The target is a winged helix-turn-helix domain-containing protein from Pseudomonas.

Target sequence: MFGFSYADICLSALTRQVVCNARCVRLKPTGFNMLVFLMENAEQIVSRESLLFNVWGYSFDPGTKILEVQLNYLRKNLVTLQSSIVIQTIRGRGLRLYRSDVR

Starting nanobody, numbered sequentially along the chain: EVQLVESGGGLVQPGGSLRLSCAASGFTFSDKHMAWFRQAPGKEREGVSGIRSSTGLTYYADSVKGRFTISSDNAKNTVYLQMNSLRPEDTAVYYCARVRGLLAVYRNDTSGAYWGKGTLVTVSS

Folding the sequences together gives this model.
Amino acid sequence: MFGFSYADICLSALTRQVVCNARCVRLKPTGFNMLVFLMENAEQIVSRESLLFNVWGYSFDPGTKILEVQLNYLRKNLVTLQSSIVIQTIRGRGLRLYRSDVR
Amino acid sequence: EVQLVESGGGLVQPGGSLRLSCAASGFTFSDKHMAWFRQAPGKEREGVSGIRSSTGLTYYADSVKGRFTISSDNAKNTVYLQMNSLRPEDTAVYYCARVRGLLAVYRNDTSGAYWGKGTLVTVSS
């Protein structure tokens, strides 16, 4: 049980490693911070503005694709991990991280 | 008003166990981030563990993982810290807190936190 744990993943804040079952990835600092922030707010919608502030420290929207680039990066890593974690885009509102149902 | 009351501290020998409790009132804690911090004499306060009961999110500092377990009883609005295999370096005043998020526990970021008064744990032969 490393650092942070939610659903089927465990994270090490020291190494930025994310483990799911026998699979492991190491995230870049920004992606790691974004994933932890989304996990802290699991099952709640987190706005673009909140993400920009809490992950990058911006009190303004730069109008760039920085959030979308990091989102794609996280989704690719979650696929590699074969995690049940989903980061859902809620159009017009933000992102929601949750555990999908497993049949 | 938000109140956090810790209990369960005491004197214990190395290798022993203690269970700390934090009774919360003035809010429903299950969807809040609750945490334990500790402060040894002359040292900075450090984050130990955290939990968000509604989602099962947990955090443990490297120095305590495998030995300490955080849990909750939502019906009693109470958070627990089970401390096993205690070592002298675990000696500290342990504080219960409501924090903005569990990353704040890792970073020792106390902004906006609500605190209990603490309970002393002494690990000594």

All structures and binding effects described here are computed, not measured.

## Two leucines

The binder's L57, in CDR2, packs against target M39 and E40, while its CDR3 residue L103 touches target V36 and hydrogen-bonds to the E40 backbone. What does L57→A/L103→M do?

The predicted effect is strongly negative, with no reliable placement on the target. Alanine probably gives up hydrophobic contact, but either substitution could be responsible. The starting design remains the reference, the best design so far.

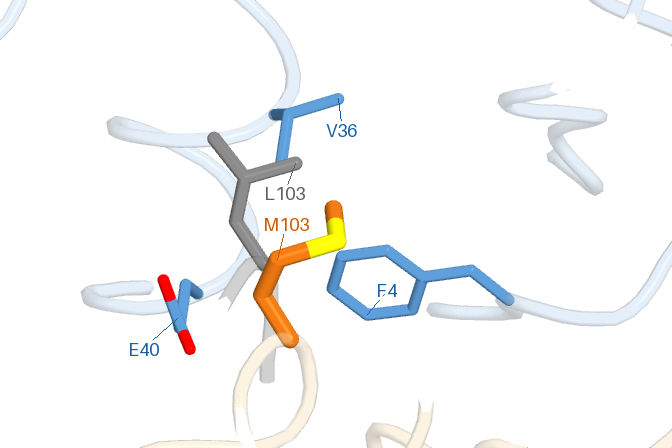
L103→M near target F4, V36 and E40, with the old side chain gray, the new one orange and the target blue. Here and below, any dashes link polar atoms that lie close in one sampled model; a bond that most other predictions lack is treated as absent in the text.

## Tyrosine 59

In CDR2, Y59 lies against target G3 and F4. How does Y59→H fare?

It comes out far behind in the prediction, and its position on the target is uncertain. A smaller, more polar ring may suit this nonpolar patch less well.

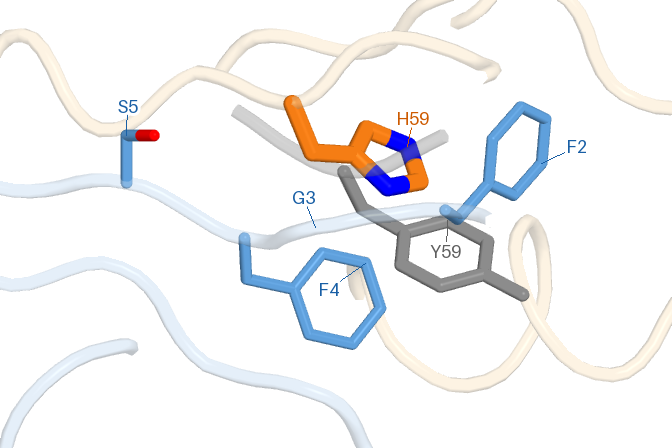
Y59→H near target F2, G3, F4 and S5.

## Glycine 101

G101 in CDR3 only grazes target E40. What follows from G101→T?

A large predicted loss follows, with no dependable binding arrangement. So faint a contact does not explain it; the loop may need glycine's small size or backbone freedom.

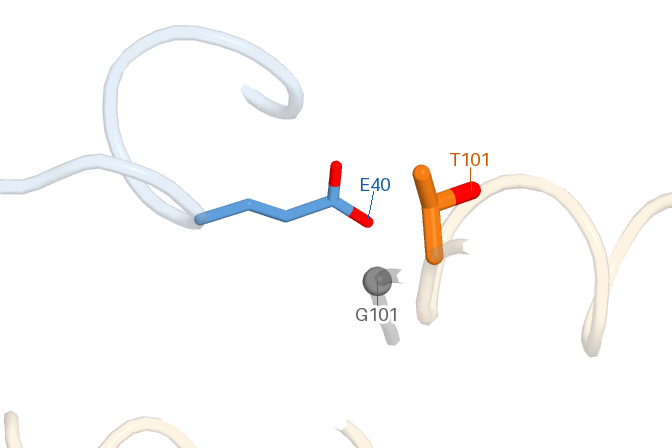
G101→T near target E40.

## Positions 52 and 106

R52 in CDR2 hydrogen-bonds to the target's E40 backbone, and Y106 in CDR3 rests on target F4 and A13. What is the effect of R52→N/Y106→I?

The predicted effect is sharply negative, leaving no trustworthy complex. Shortening residue 52, removing the ring at 106, or both could be the cause.

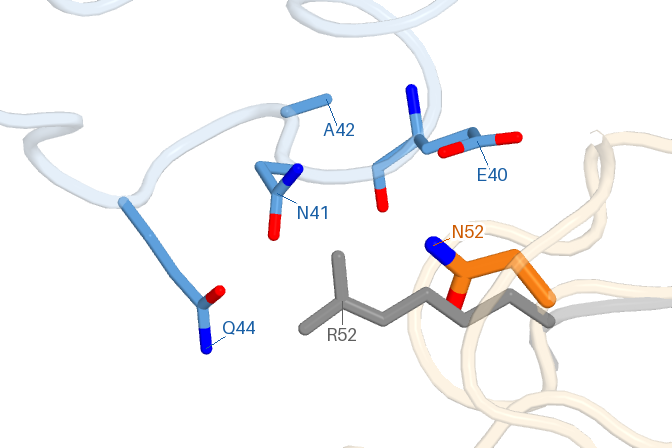
R52→N overlaid on the reference pose, near target E40, N41, A42 and Q44.

## Positions 57 and 102

L57 touches target M39 and E40. In CDR3, L102 contacts target F4 and hydrogen-bonds to E40 through the backbone. Where does L57→Y/L102→P land?

It lands far behind in the prediction, without a credible pose. Proline lacks a backbone NH and could disrupt that bond, though the tyrosine may also contribute.

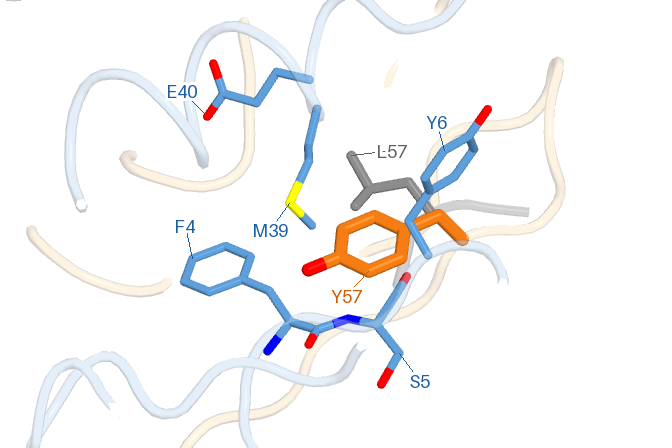
L57→Y overlaid on the reference pose, near target F4, S5, Y6, M39 and E40.

## Leucine 102

What about L102→V alone, at the same contact with target F4 and E40?

This is a clear predicted loss, though milder than the earlier ones, and the pose is uncertain. Valine is shorter and branches nearer the backbone, so leucine's shape probably matters as well as its hydrophobicity.

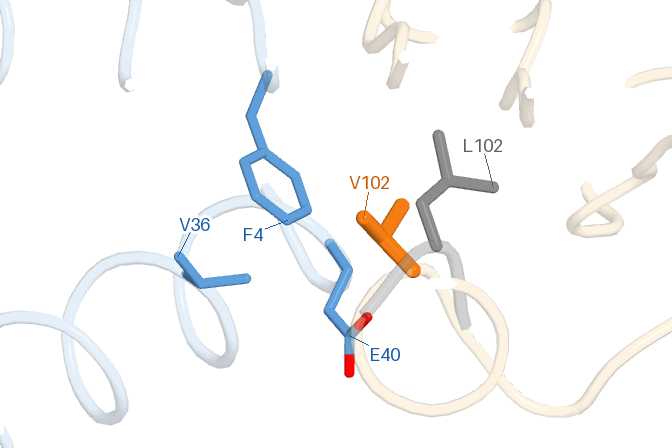
L102→V near target F4, V36 and E40.

## Arginine 52

What happens when R52→L puts a nonpolar side chain where arginine bonds to the target's E40 backbone?

The mutant comes out well behind in the prediction, with no convincing complex. Leucine's side chain cannot hydrogen-bond, and its branched bulk may fit this polar site poorly.

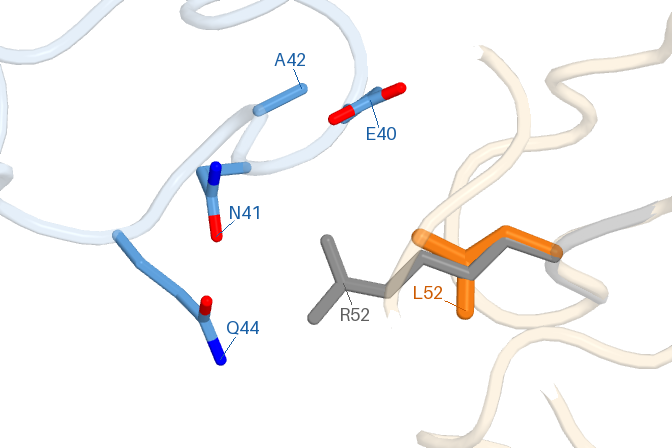
R52→L overlaid on the reference pose, near target E40, N41, A42 and Q44.

## Threonine 55

T55 in CDR2 sits against target Y6 and A42. How does T55→G compare?

It brings a large predicted gain and becomes the reference. G55 has no lasting target contact, but binder D31 now hydrogen-bonds to target Q44, and R52 packs against target E40 and N41. Glycine probably relieves crowding or lets the loop turn more easily, helping other residues settle.

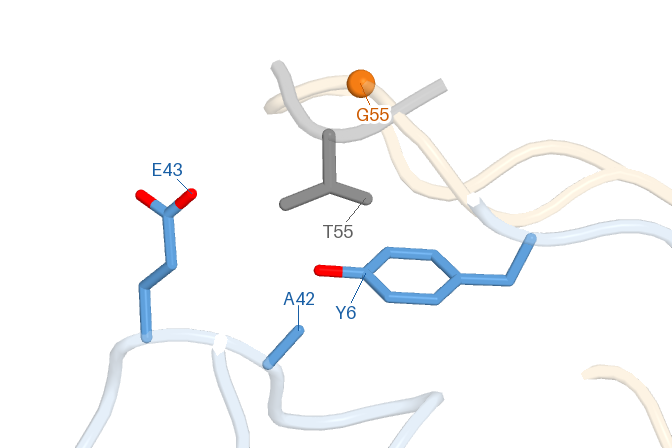
T55→G near target Y6, A42 and E43.

## Positions 31 and 59

D31 in CDR1 hydrogen-bonds to target Q44, and Y59 covers target G3 and F4. What does D31→E/Y59→G change?

The predicted effect is plainly negative. E31 only brushes Q44, and G59 hardly reaches target F2, G3 and F4. Binder A61, D62 and V105 gain contacts at target M1 and F2, but K65 loses its bond to the F2 backbone and Y106 leaves F4. These losses probably outweigh the gains, though neither substitution can be singled out.

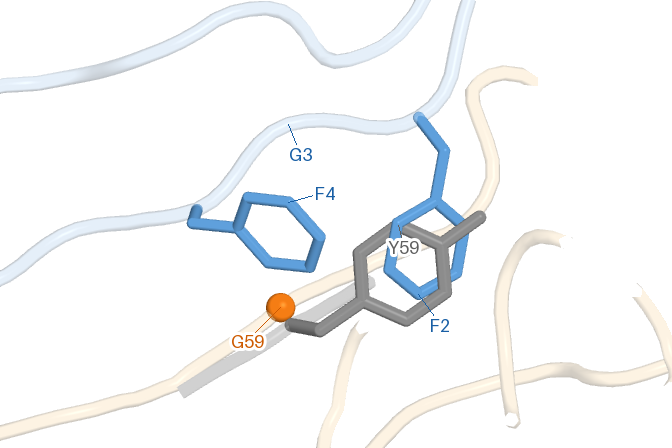
Y59→G near target F2, G3 and F4.

## Positions 31 and 33

Near D31 and its bond to target Q44, CDR1's H33 packs against target E40 and hydrogen-bonds to its backbone. How does D31→N/H33→N fare?

It comes out ahead in the prediction, and both substitutions enter the reference. N31 now simply rests against Q44, while N33 keeps the backbone bond without the packing. These contacts do not explain the gain, although removing a negative charge near the acidic target E40 and E43 might help.

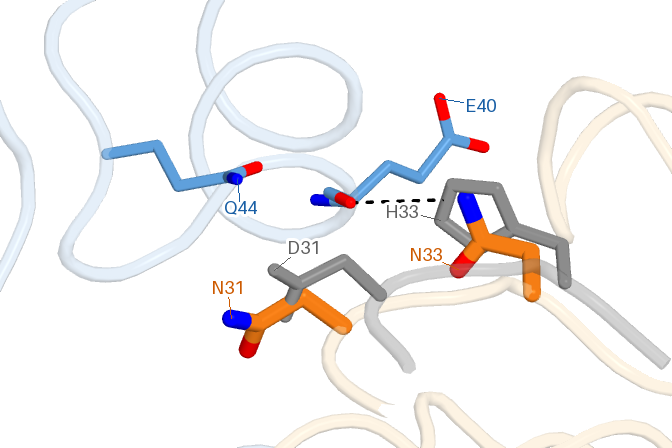
D31→N/H33→N near target E40 and Q44.

## Position 52 in the current reference

R52 now hydrogen-bonds to target Q44 and the backbones of E40 and A42, and packs against E40 and N41. What does R52→T do?

The prediction is essentially unchanged, so the reference stays. T52 keeps only the E40 packing, while binder N31 hydrogen-bonds to Q44 and L57 reaches target F4. These contacts may compensate, suggesting that arginine is dispensable in this background.

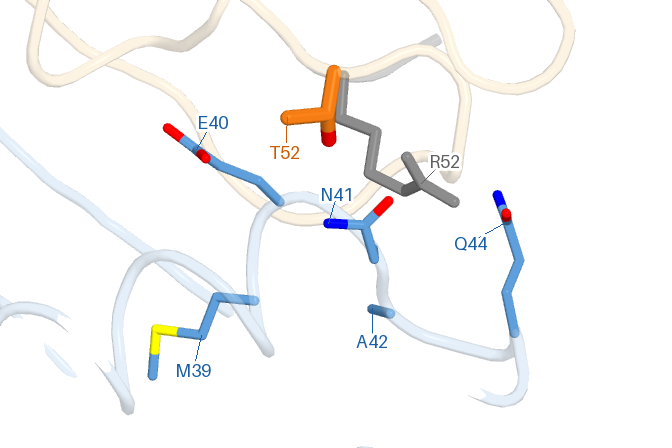
R52→T near target M39, E40, N41, A42 and Q44.

## Positions 58 and 103

T58 in CDR2 pairs backbone to backbone with target S5. L103 touches target F4 and V36 and bonds to the E40 backbone. What comes of T58→S/L103→Y?

A large predicted loss results, with no reliable pose. Serine could keep the backbone bond, so crowding by tyrosine is a plausible, unproven cause.

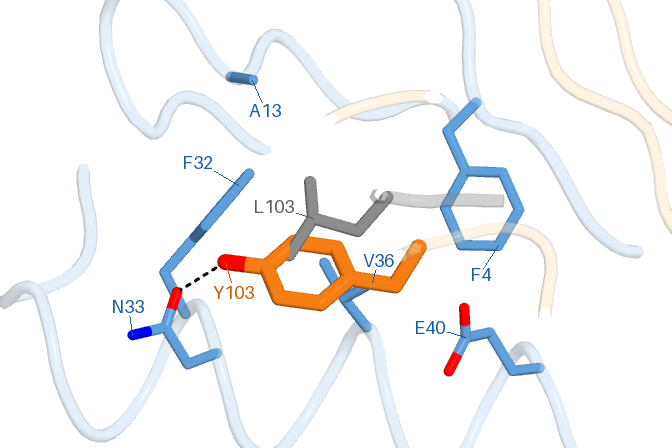
L103→Y near target F4, A13, F32, N33, V36 and E40.

## Positions 52 and 57

R52 bonds to target E40, A42 and Q44, while L57 touches target Y6, M39 and E40. How does R52→T/L57→F compare?

It comes out level in the prediction and is not kept. T52 again only packs against E40. F57 adds target F4, S5 and V36, while binder R107 loses a hydrogen bond to target N33. Since R52→T alone was also level, the ring's broader contact brings no evident benefit here.

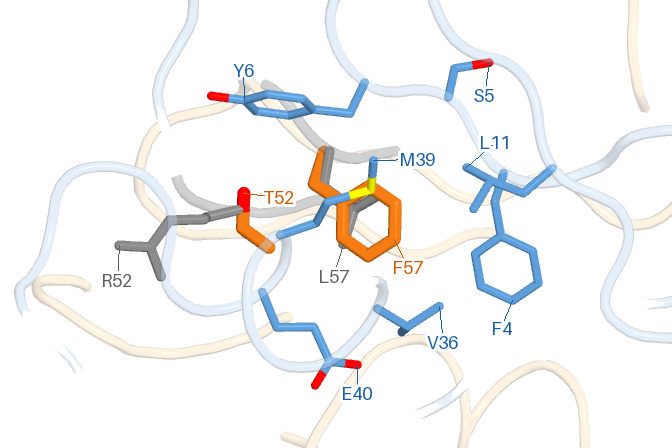
R52→T/L57→F near target F4, S5, Y6, L11, V36, M39 and E40.

## Positions 57 and 106

L57 meets target Y6, M39 and E40, and Y106 meets target F4 and A13. What is the effect of L57→P/Y106→V?

The predicted effect is strongly negative, and the binder has no dependable placement. Proline may distort the backbone beside T58, and valine may cover F4 poorly; their shares are unknown.

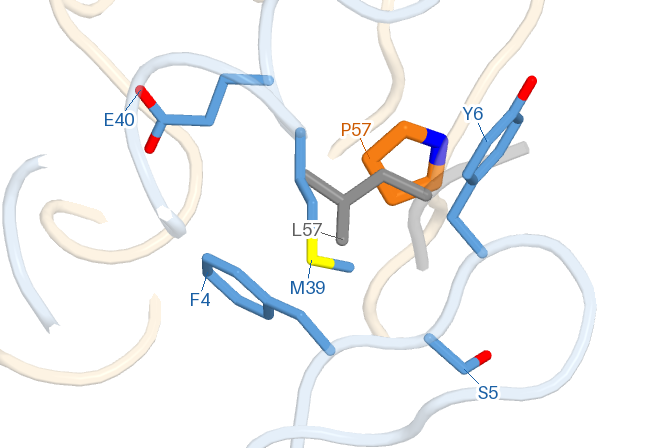
L57→P near target F4, S5, Y6, M39 and E40.

## A ring at 102

L102 still contacts target F4 and bonds to the E40 backbone. Where does L102→F land?

It comes out far behind in the prediction, with an uncertain pose. As the smaller valine also lost ground, this site probably needs a closely matched shape.

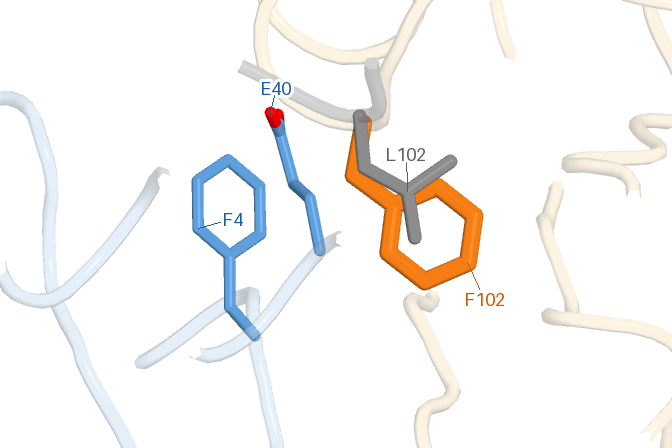
L102→F near target F4 and E40.

## Positions 32 and 57

K32 in CDR1 has no stable target contact, whereas L57 touches target Y6, M39 and E40. What does K32→Y/L57→F bring?

It brings a clear predicted gain and becomes the reference. Y32 also makes no lasting contact, while F57 again adds target F4, S5 and V36. Binder N31 gains a bond to target Q44 and binder N33 packs against E40, though R107 loses its bond to target N33. The ring may work better alongside R52, or Y32 may steady CDR1; neither was tried alone.

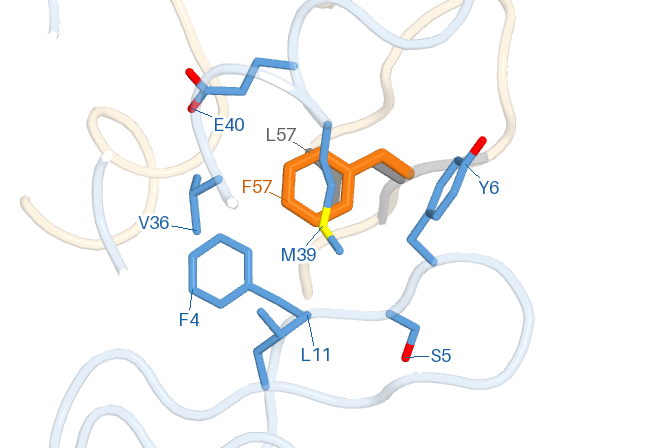
L57→F near target F4, S5, Y6, L11, V36, M39 and E40.

## A ring at 52

R52 retains its bonds to target E40, A42 and Q44. How does R52→W fare?

The predicted loss is large, and no credible complex emerges. The site seems to accept flexible arginine or small, polar threonine more readily than bulky hydrophobic groups.

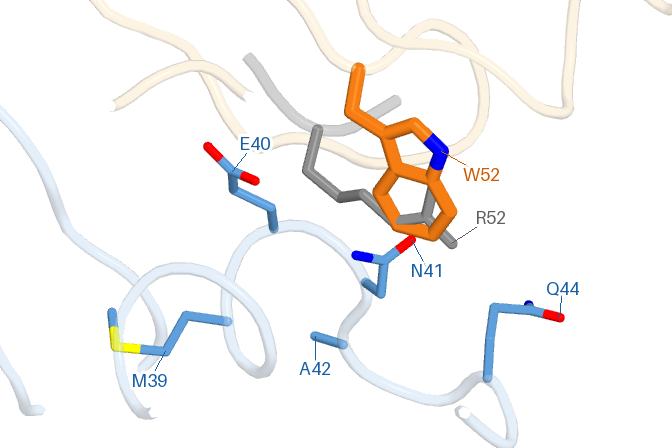
R52→W near target M39, E40, N41, A42 and Q44.

## What the target wants

The best design carries D31→N/K32→Y/H33→N/T55→G/L57→F. It comes out far ahead of the start in the prediction, with a confidently modelled interface.

Final sequence: EVQLVESGGGLVQPGGSLRLSCAASGFTFSNYNMAWFRQAPGKEREGVSGIRSSGGFTYYADSVKGRFTISSDNAKNTVYLQMNSLRPEDTAVYYCARVRGLLAVYRNDTSGAYWGKGTLVTVSS

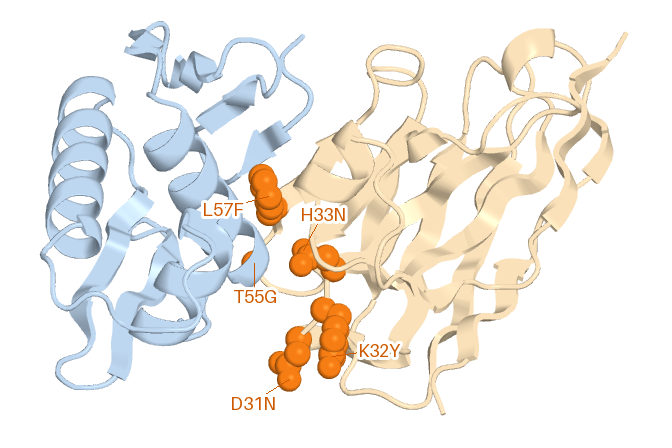
The final complex, with the target pale blue, the binder pale orange and the substituted side chains as orange spheres.

The predictions favor a binder that grips the target's N-terminal stretch by its backbone: binder T58 pairs with S5, Y60 with G3, K65 bonds to F2 and D62 to M1. Hydrophobic side chains cover the neighboring surface, with binder F57, Y59, L102 and Y106 around target F4, and F57 and L103 on target V36.

Target E40 is the other anchor, hydrogen-bonded by binder N33, R52, L102 and L103, while N31 and R52 reach target Q44. This side favors polar residues, with arginine or threonine at binder position 52.

The predictions also favor glycine at binder positions 55 and 101, tyrosine at 59 and leucine at 102. They argue against bulky hydrophobic residues at 52 and against resizing 102. Prolines at 57 or 102, replacements for L103 and smaller residues at 106 also warrant caution, though these were tried only alongside other substitutions.